# Editing a nanobody against a Pyrinomonas eCIS core domain protein

The starting design is a 123-residue nanobody that sits against helices and neighbouring loops and strands of its target, an eCIS core domain-containing protein from Pyrinomonas. Every structure and outcome here is a computer prediction, untested by experiment.

Target sequence: MRLARSSHERIERFLREHLHDPDLALPPLCIHTGPLAKLMTRAMRAGGLTLGRHIFISPQLVRRDVDGRWLVPGWLIAHEAIHVLQFERMGWIKLALSYVSTYGREFIRRRSFGAASRRAAYVSVPEERAAYAAMEAFLRWREAERAERIKSR

Starting nanobody: QVKLEESGGGSVQAGGSLRLSCAASGHTDGTVAAGWFRQVPGKEREGVARIFPEMGYTWYADSVRDRFTISQDNAKNTVYLQMNSLKLEDTAIYYCTLLILTNDPDDDVPTVWGQGTQVTVSS

Numbering is sequential along each chain and follows no antibody scheme. The binder's Val32 in CDR1, Phe52 and Met55 in CDR2, and Leu99 in CDR3 gather around target Trp75. Binder Tyr57 rests against target Arg119 and Tyr132, and binder Leu101 against target Leu61, Arg63 and Pro73. Salt bridges join binder Arg50, Asp107 and Asp108 to target Glu136, Arg146 and Arg142, respectively.

Each round edits the reference, meaning the best design so far, and is compared with it. Edited residues always belong to the binder.

## The contacts at target Tyr132 and Leu61

Round 1 combines G56W, Y57G, W59K and L101V. Gly56 only grazes the target, while Tyr57 lies against its Arg119 and Tyr132, Trp59 against its Glu136, and Leu101 against its Leu61, Arg63 and Pro73. Predicted binding is much weaker. The variant has no reliable placement, so its contacts cannot be read. Stripping two aromatic side chains from the interface is a plausible cause.

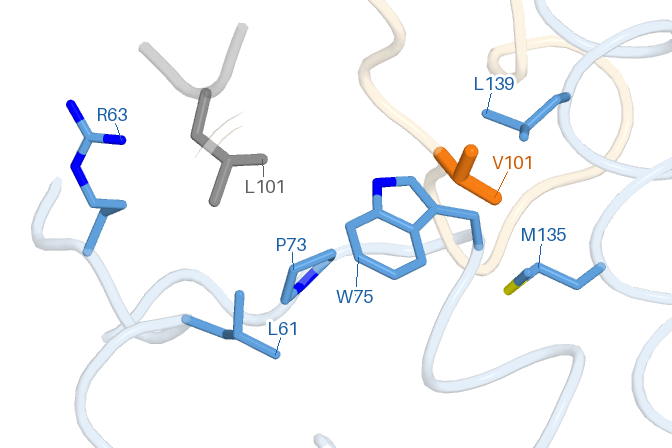
L101V overlaid on the reference pose near target Leu61, Arg63 and Pro73, with the old side chain gray, the new one orange and target residues blue. Dashes in these pictures mark polar contacts in a single prediction; a bond that most other predictions lack is treated as absent in the text.

Round 2 makes M55Y, L101R, T102I and T111E. Met55 touches target Ala46, Gly47 and Trp75, Leu101 covers the patch around target Leu61, and both threonines are peripheral. The set is expected to reduce affinity. In a shifted pose, Tyr55 packs more widely and hydrogen-bonds to target Glu80, but Arg101 sits beside target Arg63, and binder Val32 leaves target Leu61. Repulsion between the arginines may outweigh what the tyrosine adds.

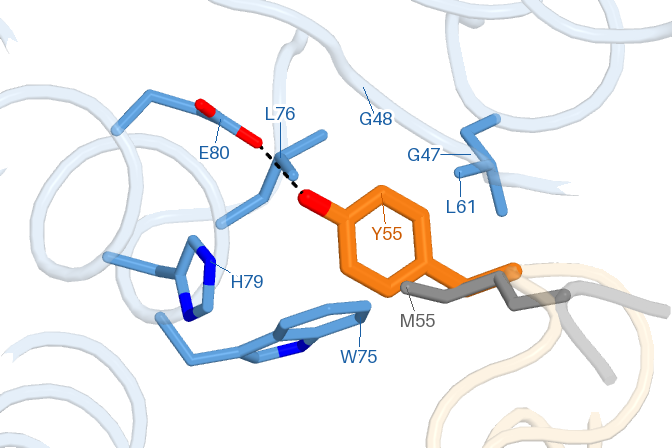
M55Y among target Gly47, Leu61, Trp75, Leu76 and Glu80.

Round 3 tries T31V, L99M, N103D and P110E. Leu99 contacts target Trp75 and Leu139, Asn103 brushes the target strand around Asp65, and Thr31 and Pro110 have no lasting partner. Predicted binding is essentially unchanged, and the reference stays. Met99 still meets target Trp75 and the other three remain marginal, which may explain the indifference.

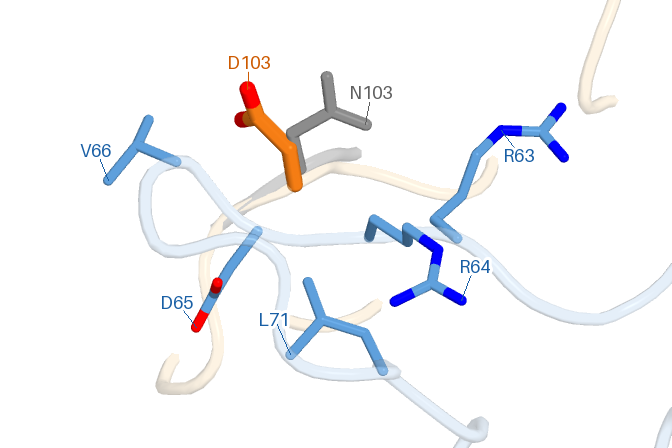
N103D beside target Arg64, Asp65 and Leu71.

## The target surface from Tyr132 to Arg149

Round 4 brings Y57R, L101Q, D106V and V109T. Tyr57 and Leu101 hold their patches at target Tyr132 and Leu61, Val109 leans on target Arg142, and Asp106 skims target Arg142 and Arg149. The variant is predicted to bind much more weakly. No dependable pose emerges, perhaps because three packing residues become more polar at once.

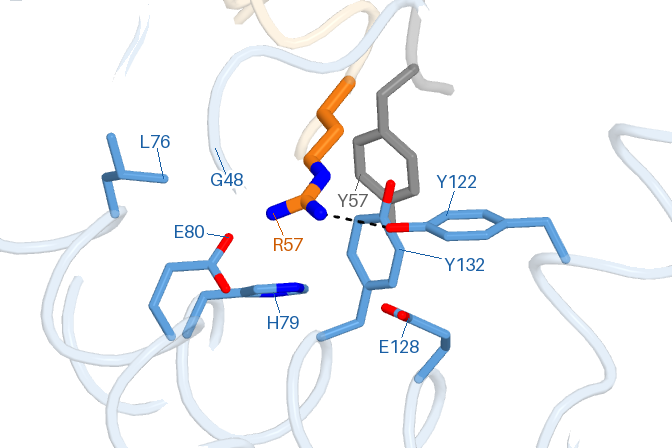
Y57R with target His79, Glu80, Glu128 and Tyr132.

Round 5 consists of F52N, G56S, Y57F and D108E. Phe52 touches target Trp75 and Met135, Gly56 is marginal, Tyr57 meets target Arg119 and Tyr132, and Asp108 pairs with target Arg142. Expected affinity stays about level, so the edits are not kept. The pose moves: Phe57 spreads over target Tyr132, Met135, Glu136 and Leu139, while Glu108 keeps the salt bridge and hydrogen-bonds to target Trp75. These gains may offset losses elsewhere, including binder Arg50's bridge to target Glu136.

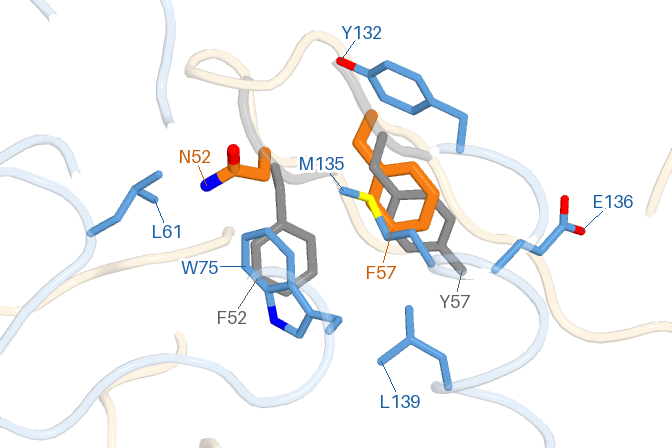
Y57F and F52N near target Trp75, Tyr132 and Met135, with the old binder overlaid on the new pose.

Round 6 repeats Y57F alongside N103F, D108W and V109R. Tyr57 rests on target Tyr132, Asn103 makes only glancing contact, and Asp108 and Val109 both engage target Arg142. These edits are expected to reduce affinity sharply. The binder's position is uncertain, but removing an acid and adding a base beside a target arginine is a likely penalty.

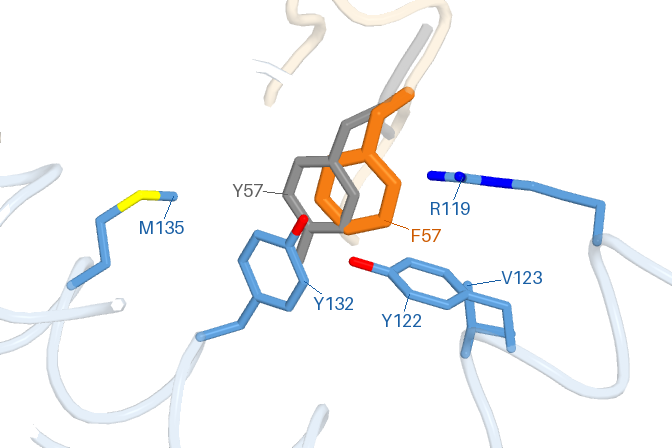
Y57F overlaid on the reference pose near target Arg119, Tyr132 and Met135.

Round 7 tests R50N, L99A, D106Y and D108N. Arg50 and Asp108 bridge to target Glu136 and Arg142, Leu99 lies on target Trp75 and Leu139, and Asp106 is at the rim. Predicted binding is far weaker. With no trustworthy pose, the cause can only be inferred: two charge pairs disappear along with most of a hydrophobic side chain.

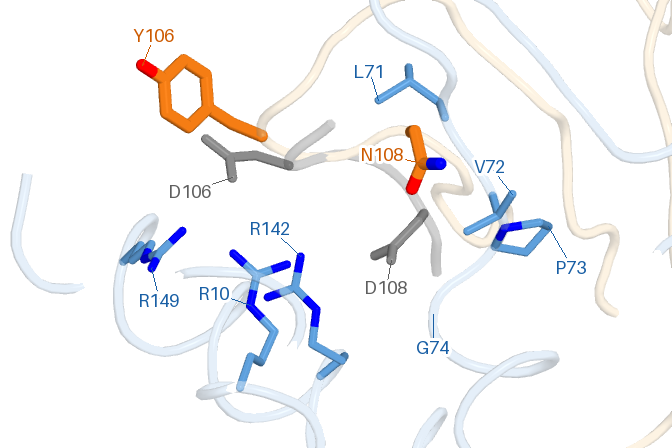
D108N and D106Y overlaid on the reference pose near target Arg10, Arg142 and Arg149.

Round 8 introduces Y57R, L101I, D106G and D107P. Tyr57 and Leu101 occupy their usual patches, Asp106 hardly reaches the target, and Asp107 pairs with target Arg146. This design is predicted to bind far more weakly. It cannot be placed with confidence. Arg57 may be unwelcome near target Arg119, while glycine and proline remove negative charge and could reshape CDR3.

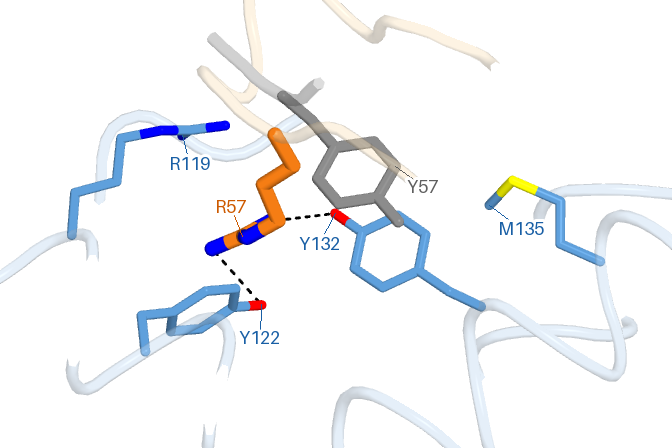
Y57R with target Arg119, Tyr122, Tyr132 and Met135.

## Target Trp75 and its surroundings

Round 9 applies R50I, F52Y, L101I and V109I. Arg50 pairs with target Glu136, and Phe52, Leu101 and Val109 rest against target Trp75, Leu61 and Arg142, respectively. The combination is expected to reduce affinity greatly. There is no settled pose to explain why. The lost salt bridge is a doubtful sole cause, since round 5 tolerates its absence, so side-chain shape may matter too.

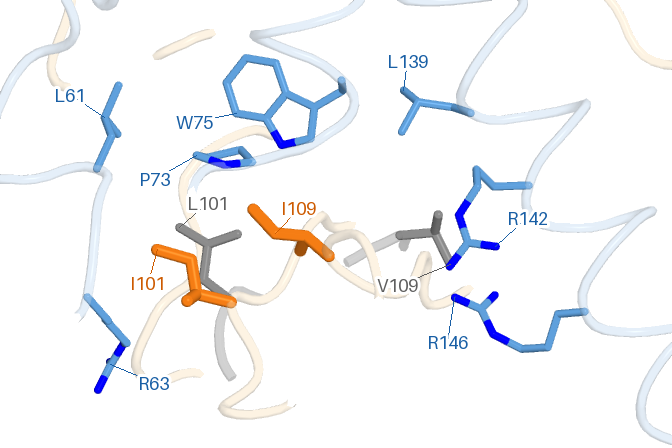
V109I and L101I with target Leu61, Arg63, Pro73 and Arg142.

Round 10 pairs F52Y with L99E. Both old residues touch target Trp75, with Phe52 also on target Met135 and Leu99 on target Leu139. The variant is predicted to bind more tightly and becomes the reference, carrying both edits forward. Tyr52 preserves the ring's packing and adds a hydrogen bond to target Glu136. Glu99 hydrogen-bonds to target Trp75 and forms a salt bridge with target Arg142. A carboxylate plausibly suits a spot between an indole NH and an arginine, though the two edits share the credit. Nearby, binder Glu54 gains a backbone hydrogen bond to target Gly47.

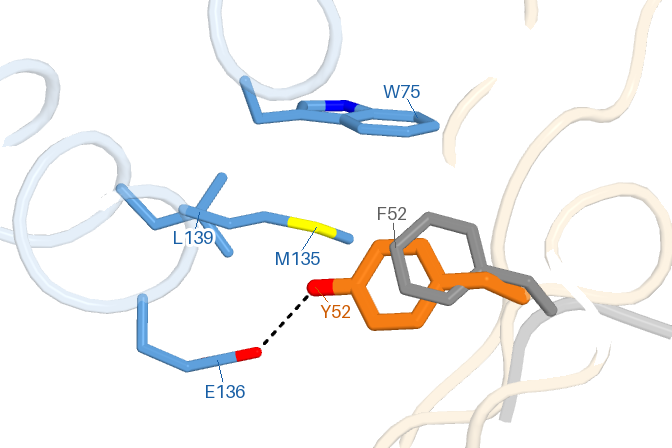
F52Y among target Trp75, Met135, Glu136 and Leu139.

## The arginines flanking the site

Round 11 lengthens two acids with D29E and D106E. In the current reference, Asp29 bridges to target Arg63 and Asp106 has no stable partner. Predicted binding is about the same, and neither edit is retained. Glu29 only brushes target Arg63, while binder Thr111 gains a hydrogen bond to target Arg146. The lost bridge may be worth little, or may be compensated.

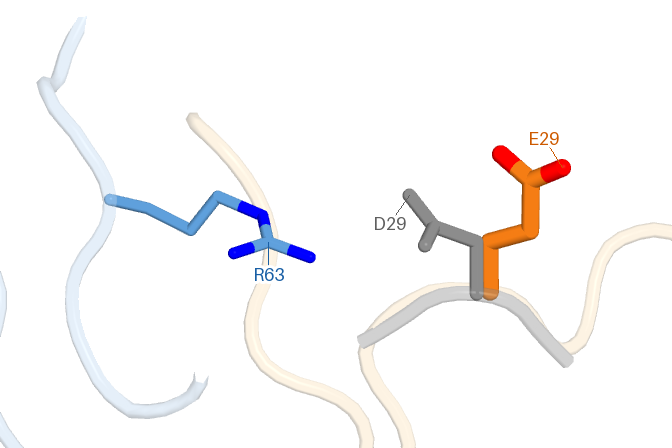
D29E beside target Arg63.

Round 12 makes D29Y, Y52G, L101F and T111H. Asp29 pairs with target Arg63, Tyr52 engages target Trp75, Met135 and Glu136, Leu101 covers target Leu61 through Arg63 and Pro73, and Thr111 is peripheral. The result is much weaker predicted binding. No clear pose is found. Glycine probably leaves a gap beside target Trp75, and phenylalanine may fit the leucine's space poorly.

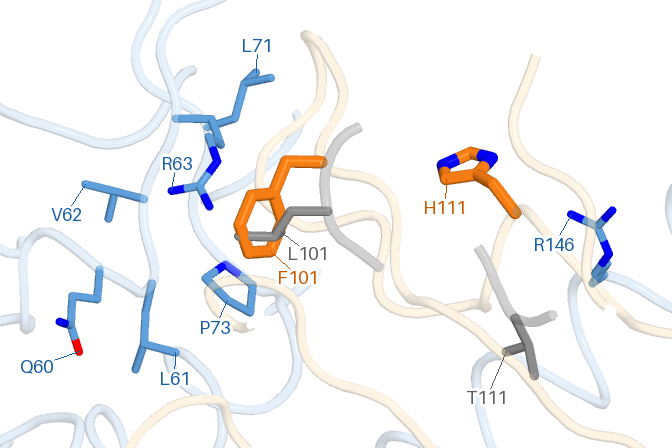
L101F and T111H with target Leu61, Arg63, Pro73 and Arg146.

Round 13 combines G56R, E99L, N103G and P110Y. The Gly56 backbone bonds to target Arg119, Glu99 links target Trp75 and Arg142, and Asn103 and Pro110 touch only lightly. The edits are expected to reduce affinity substantially. Arg56 keeps the backbone bond but approaches the like charge of target Arg45. Leu99 meets target Leu139 and forfeits the glutamate's polar contacts. Both changes probably worsen the electrostatic match.

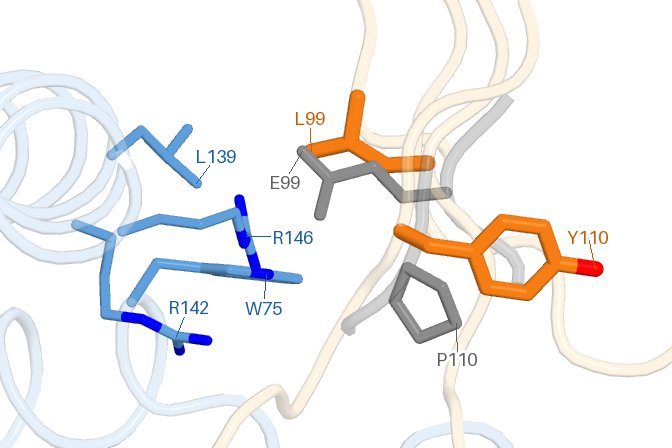
E99L and P110Y with target Trp75, Leu139, Arg142 and Arg146.

## The target loops at Gly47 and Leu61

Round 14 tries M55I, L101E, D108Y and V109W. Met55 reaches target Gly47, Trp75, Leu76, His79 and Tyr132, Leu101 covers the target's Leu61 patch, Asp108 pairs with target Arg142, and Val109 sits on target Pro73. The variant is predicted to bind much more weakly. The pose shifts, leaving Ile55 on only target Ala46 and Gly47, and Glu101 on only target Arg63. Tyr108 and Trp109 find packing around target Leu71, apparently too little to repay the lost central contacts and salt bridge.

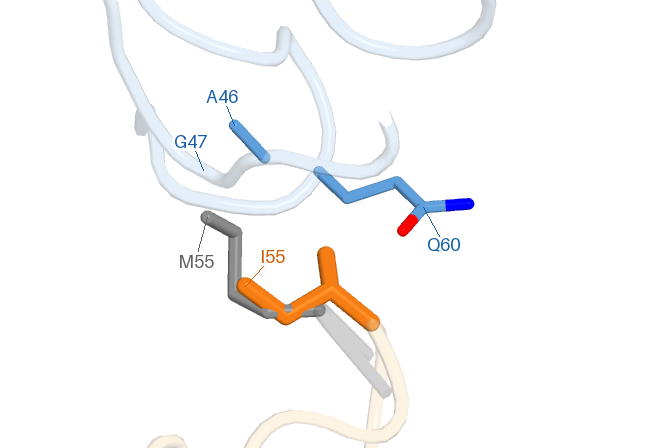
M55I near target Ala46, Gly47 and Gln60, with the old binder overlaid on the new pose.

Round 15 brings A33L, E54F, M55F and P105S. Ala33 has no regular contact, Glu54 hydrogen-bonds to target Gly47 and Ser58 and lies along target Gln60 and Leu61, Met55 sits against target Trp75 and its neighbours, and Pro105 grazes the edge. Predicted binding is stronger, and all four edits enter the reference. Leu33 now reaches target Trp75 and Leu139, the pair that binder Leu99 covers in the starting design. Phe54 retains the backbone bond and packing, Phe55 meets target Gly47, Leu61, Trp75 and Leu76, and Ser105 stays marginal. Binder Tyr52 loses its hydrogen bond to target Glu136. Fuller hydrophobic enclosure of the target's tryptophan is a likely reason for the gain, although no edit is tested alone.

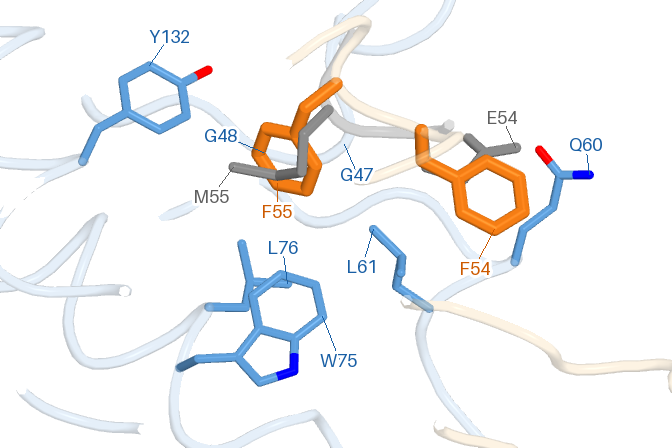
M55F and E54F with target Gly47, Gln60, Leu61, Trp75 and Leu76.

## The whole interface

The best design is the round 15 variant, carrying A33L, F52Y, E54F, M55F, L99E and P105S. It is predicted to bind much more tightly than the start, with moderate confidence in the modelled interface.

Final nanobody: QVKLEESGGGSVQAGGSLRLSCAASGHTDGTVLAGWFRQVPGKEREGVARIYPFFGYTWYADSVRDRFTISQDNAKNTVYLQMNSLKLEDTAIYYCTLEILTNDSDDDVPTVWGQGTQVTVSS

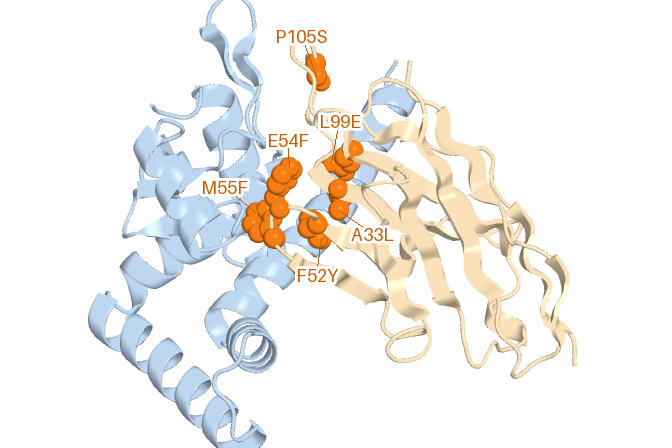
The final complex, with the target pale blue, the binder pale orange and side chains that differ from the start as orange spheres.

The predictions favor a hydrophobic cluster around target Trp75 and Leu61, built from binder Val32, Leu33 and Leu101 with aromatic rings at 52, 54 and 55. They also favor an aromatic at binder position 57 against target Tyr132. Beside this cluster they prefer acids: binder Glu99 between target Trp75 and Arg142, Asp108 facing target Arg10 and Arg142, and Asp107 facing target Arg146 and Arg149. Binder Arg50 and Trp59 meet target Glu136, while the backbones of binder Gly56 and Val109 bond to target Arg119 and Arg146.

They disfavor positive charge near the target's arginines, glycine in place of the binder's rings at 52 or 57, and removal of its acids at 99, 107 or 108. Every variant replacing binder Leu101 or Val109 also has weaker predicted binding. Those edits always come with others, so keeping both residues is a cautious reading of the predictions and not a demonstrated requirement.